# Shaping a nanobody against an ANTAR domain-containing protein

A lone tryptophan sits in the loop that ends this target, an ANTAR domain-containing protein from Microlunatus elymi. That loop and the neighbouring helices form the binding site.

Target sequence: MRVESGAGGDQQVEFARAVDGSRPTREIIDLAALQEALAEAENEIASLRTALEANRVIAVALGILIERYGISQDTAFAYLKRLSQDNNRKLRDLAAELVDTGKLSDDGEVSWPDGP

Starting nanobody: QVQLVESGGGSVQAGGSLRLSCVASGDISFVYRMGWFRQAPGKEREGVAALNVDGGTTYYADSVKGRFTVSLDNAKNTVYLQMNSLKPEDTALYYCAAEVLDTRSPSVSRGPTYWGQGTQVTVSA

All structures and binding outcomes here come from computation, not measurement. Residues are numbered sequentially along each chain, not by an antibody scheme.

At the start, binder Arg33, Phe37, Ala50, Ala97, Glu99 and Pro112 surround the target's tryptophan, Trp112, while the binder's CDR1 and CDR3 loops lie against target Tyr69 and Tyr79. Each mutant carries swaps in the nanobody and is compared with its parent, the best design so far, called the incumbent.

## 1. Y32F and R110G

With Y32F and R110G, predicted binding is about the same. In CDR1, Phe32 packs against target Tyr69 and Ile71 as tyrosine does, suggesting the hydroxyl is dispensable. In CDR3, Gly110 trades arginine's glancing contacts for a backbone hydrogen bond with target Gly108. Neither swap is kept.

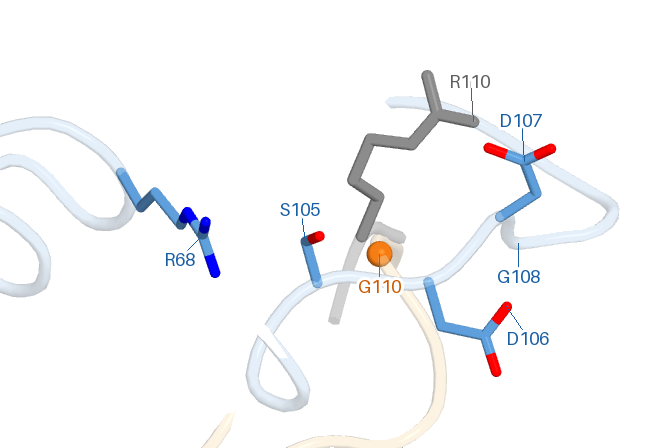
R110G near target Asp106, Asp107 and Gly108, with the old residue gray, the new one orange and the target blue. The close-ups each come from a single predicted structure, whose polar contacts are dashed; the text goes by what most predictions agree on, which may be fewer bonds.

## 2. P106E and S107V

The modelled interface deteriorates with the CDR3 swaps P106E and S107V, and both are dropped. The incumbent's Pro106 rests on target Leu83, Leu94 and Glu97, a greasy, partly acidic patch that may disfavor glutamate. The new residues cannot be placed reliably, so this remains a guess.

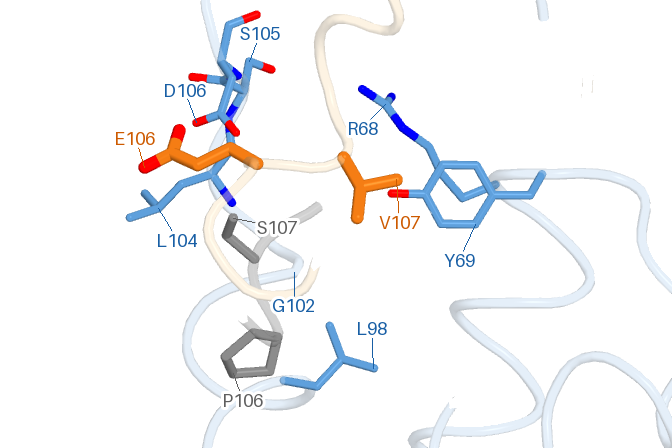
P106E and S107V laid onto the incumbent's pose, near target Arg68, Tyr69 and Leu98.

## 3. E99R and P106Y

Together, E99R and P106Y in CDR3 are predicted to stabilize the complex, and both carry forward. Arg99 still lies against target Trp112 but lacks glutamate's hydrogen bond to it. Tyr106 gives up proline's packing without finding a steady partner, and binder Thr103 loses hydrogen bonds to target Asp86 and Asn87. These losses do not explain the gain, and neither swap can be credited alone.

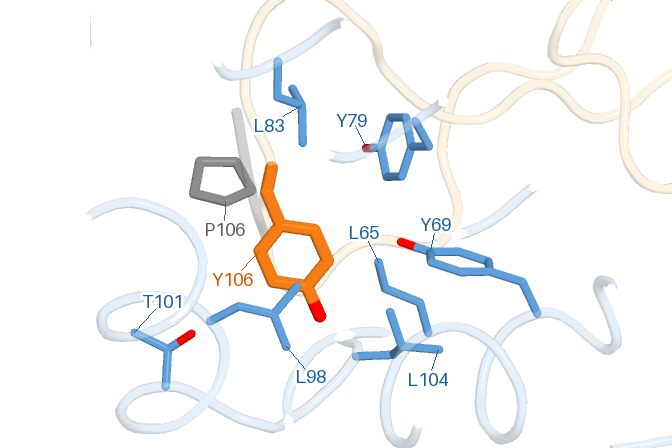
P106Y among target Tyr69, Tyr79, Leu83 and Leu98.

## 4. S107I

S107I leaves predicted binding essentially unchanged. In CDR3, Ser107 has no steady partner, and isoleucine only grazes target Tyr79, Leu83 and Leu94, perhaps burying too little surface to matter. The incumbent stays.

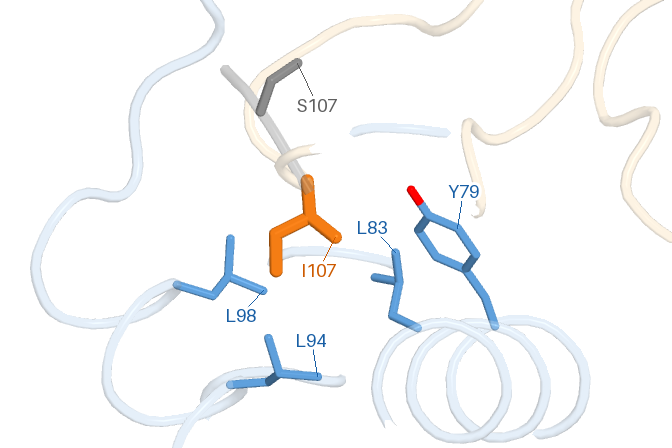
S107I beside target Tyr79, Leu83, Leu94 and Leu98.

## 5. Y32L

Predicted binding is much weaker with Y32L, which is discarded. Binder Tyr32 spans target Tyr69 and Ile71, whereas leucine reaches only Tyr69, and contacts gained elsewhere do not compensate. Since phenylalanine keeps both partners, a broad aromatic ring seems to be what counts.

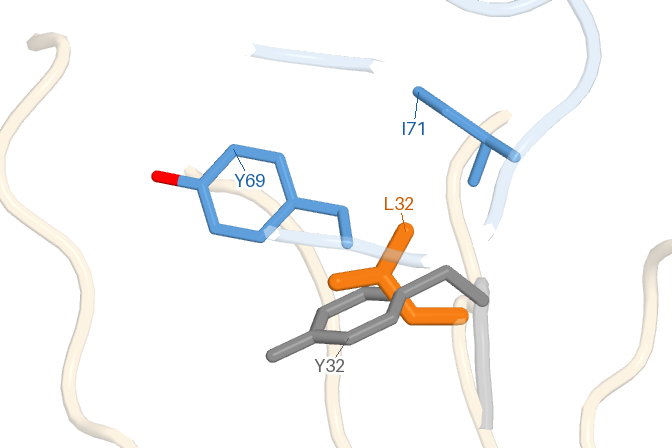
Y32L next to target Tyr69 and Ile71.

## 6. D54L and S109Y

Combining D54L and S109Y is predicted to destabilize the complex greatly, so neither is kept. In CDR2, Asp54 hydrogen-bonds to target Thr75 and to both the backbone and side chain of target Ser72. Leucine retains the packing but cannot accept these bonds. That loss plausibly outweighs the new packing of CDR3's Tyr109 against target Tyr69, Leu98 and Leu104, though the swaps are not tested separately.

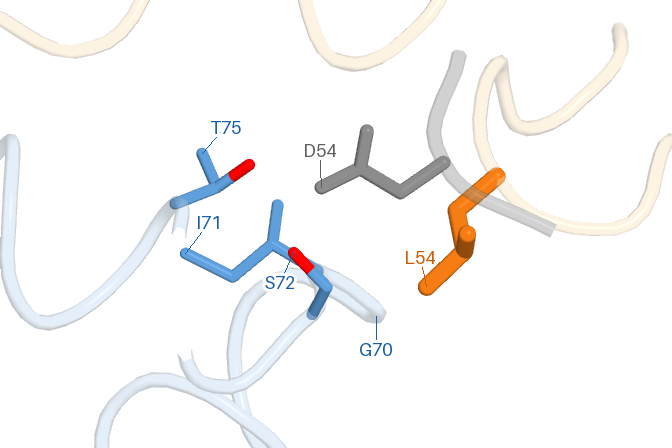
D54L beside target Ile71, Ser72 and Thr75.

## 7. S109R

S109R makes predicted binding stronger and joins the incumbent. This residue's backbone hydrogen bond moves from target Tyr69 to Tyr79, and the arginine forms a salt bridge with target Asp107. A long, positive side chain probably suits this acidic loop, although the shifted backbone bond may also contribute.

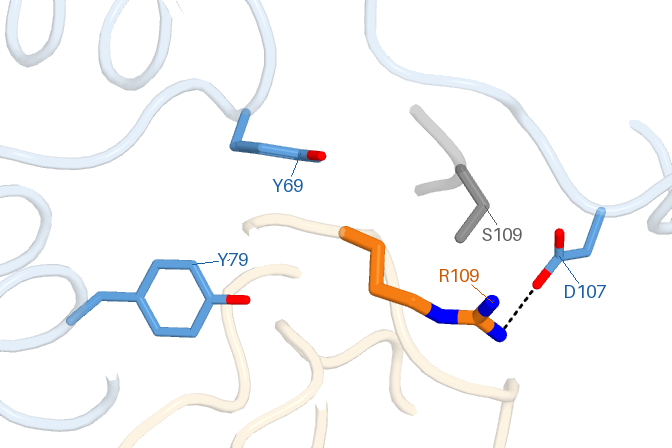
S109R with target Tyr69, Tyr79 and Asp107, the earlier binder laid onto the new pose.

## 8. R33K and S107I

R33K with S107I gives weaker predicted binding, and the incumbent stands. In CDR1, Lys33 preserves arginine's packing against target Trp112 and its salt bridge with Asp114. Binder Ser107 by now hydrogen-bonds to target Glu97, which isoleucine merely brushes. Either that lost bond or lysine's smaller charged tip could be responsible.

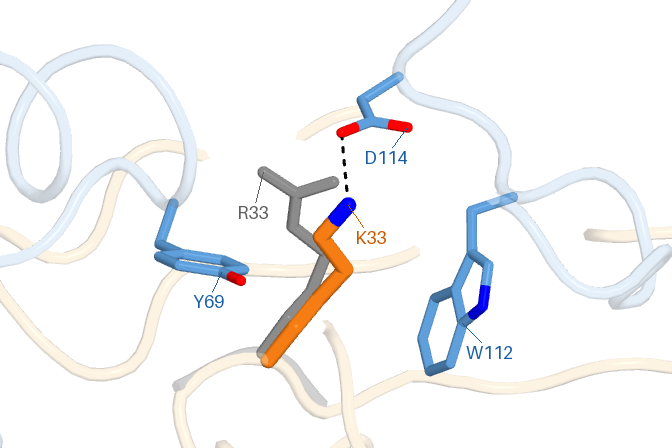
R33K near target Tyr69, Trp112 and Asp114.

## 9. P112K

Under P112K the modelled interface deteriorates, so proline stays. Binder Pro112 only skims target Glu109, and lysine finds no lasting partner. Contacts shift elsewhere, including loss of the backbone bond from binder Arg109 to target Tyr79, so the proline may help by holding CDR3 in shape.

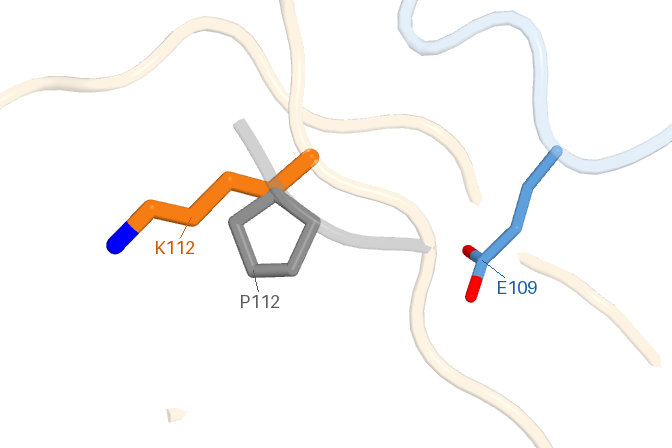
P112K near target Glu109.

## 10. D54H and D102M

The mutant carrying D54H and D102M has far weaker predicted binding and is set aside. In CDR3, Met102 keeps aspartate's backbone bond to target Tyr79. His54, like leucine before it, retains packing but loses the hydrogen bonds to target Ser72 and Thr75. The repeated pattern implicates binder position 54 without isolating it.

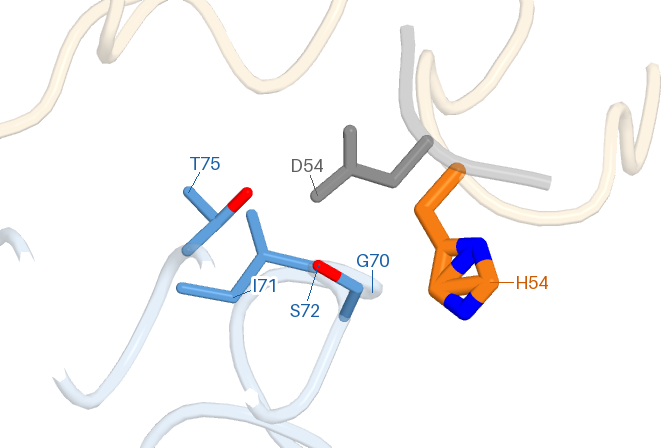
D54H alongside target Ile71, Ser72 and Thr75.

## 11. Y59H and S107E

Y59H and S107E are predicted to leave the complex about as stable, and neither is adopted. In CDR2, His59 keeps tyrosine's contact with target Asp114 but loses Pro113. Glu107 replaces a hydrogen bond to target Glu97 with a nearby like charge. Both changes look costly, so the contacts do not readily explain the tolerance.

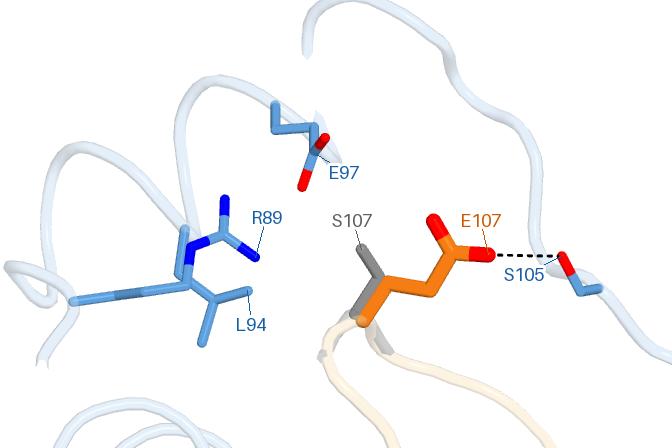
S107E near target Arg89, Leu94 and Glu97.

## 12. D27W

The modelled interface deteriorates sharply with D27W, which is dropped. In CDR1, Asp27 makes only marginal contact with target Arg82, and the tryptophan's placement is uncertain. Lost charge attraction or added bulk might matter, but so faint a contact does not explain so large an effect.

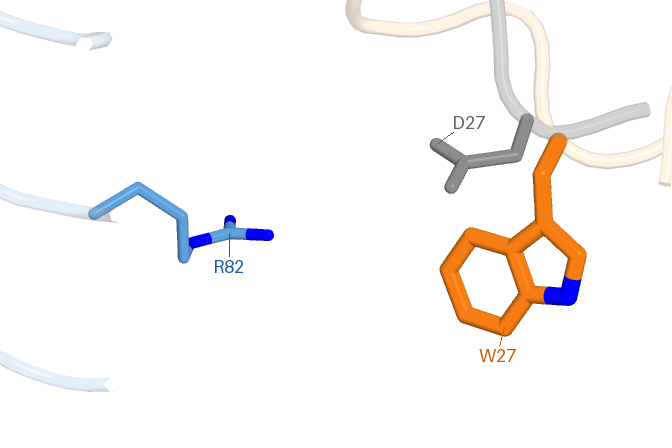
D27W beside target Arg82.

## 13. L101Y and T103W

L101Y and T103W in CDR3 are predicted to destabilize the complex severely, and the incumbent remains. Its Leu101 nestles against target Tyr69 and Tyr79, and its Thr103 against target Arg82. Larger rings may not fit there, but the mutant yields no dependable pose to confirm crowding.

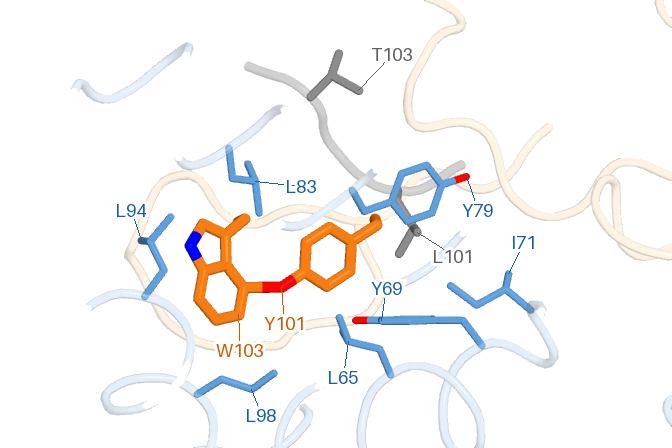
L101Y and T103W among target Tyr69, Ile71, Tyr79 and Leu83.

## 14. M34F and D102V

Predicted binding is far weaker after M34F and D102V, and both are discarded. In the incumbent, Met34 of CDR1 scarcely reaches target Trp112, and Asp102 bonds to target Tyr79 through its backbone. The swaps may disturb the nanobody's own packing or loop shape, but without a trustworthy pose the cause stays open.

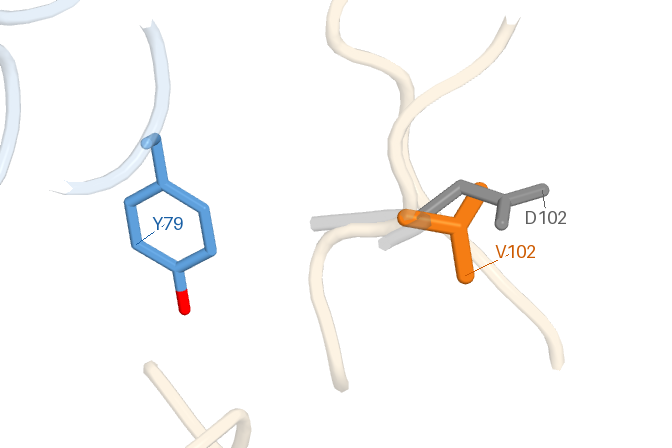
D102V next to target Tyr79.

## 15. S107M and V108P

With S107M and V108P in CDR3, the modelled interface improves, and both are kept. Met107 exchanges serine's hydrogen bond for packing against target Leu94, Glu97 and Leu98. Pro108 retains valine's contacts with target Leu65 and Tyr79 and meets Leu83 in place of Leu98, while binder Arg110 settles against target Tyr69. Fuller coverage of this hydrophobic face is a likely reason, with credit going to the pair.

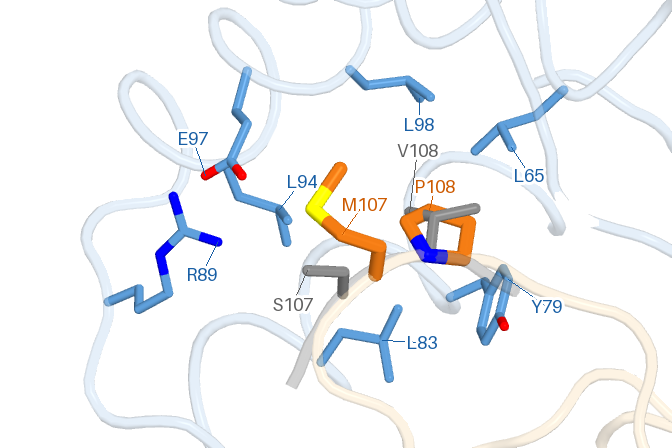
S107M and V108P with target Leu65, Tyr79, Leu83, Leu94, Glu97 and Leu98.

## What this target wants

The best design carries E99R, P106Y, S107M, V108P and S109R. Its predicted binding is far stronger than the starting nanobody's, with moderate confidence in the modelled interface.

Final nanobody: QVQLVESGGGSVQAGGSLRLSCVASGDISFVYRMGWFRQAPGKEREGVAALNVDGGTTYYADSVKGRFTVSLDNAKNTVYLQMNSLKPEDTALYYCAARVLDTRSYMPRRGPTYWGQGTQVTVSA

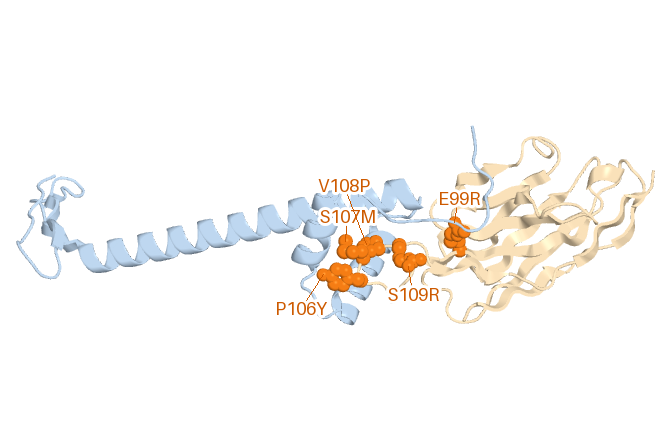
The whole final complex, with the target pale blue, the binder pale orange and the side chains that differ from the start as orange spheres.

The predictions favor a binder that encloses target Trp112, here with Arg33, Phe37, Ala50, Ala97 and Arg99. Along the helices, they favor an aromatic ring at binder position 32 across target Tyr69 and Ile71, and apparently a small hydrogen-bond acceptor, Asp54, beside target Ser72 and Thr75.

In CDR3, they favor Leu101 against the target's tyrosines and the nonpolar Met107 and Pro108 over its leucines. Arginine is preferred to serine at binder position 109, although its salt bridge does not persist in the final model.

The predictions argue against leucine at binder position 32, tryptophan at 27 and lysine at 112. Less certainly, because the evidence comes from paired swaps, they also disfavor replacing Asp54, putting bulky rings at 101 and 103, and combining M34F with D102V.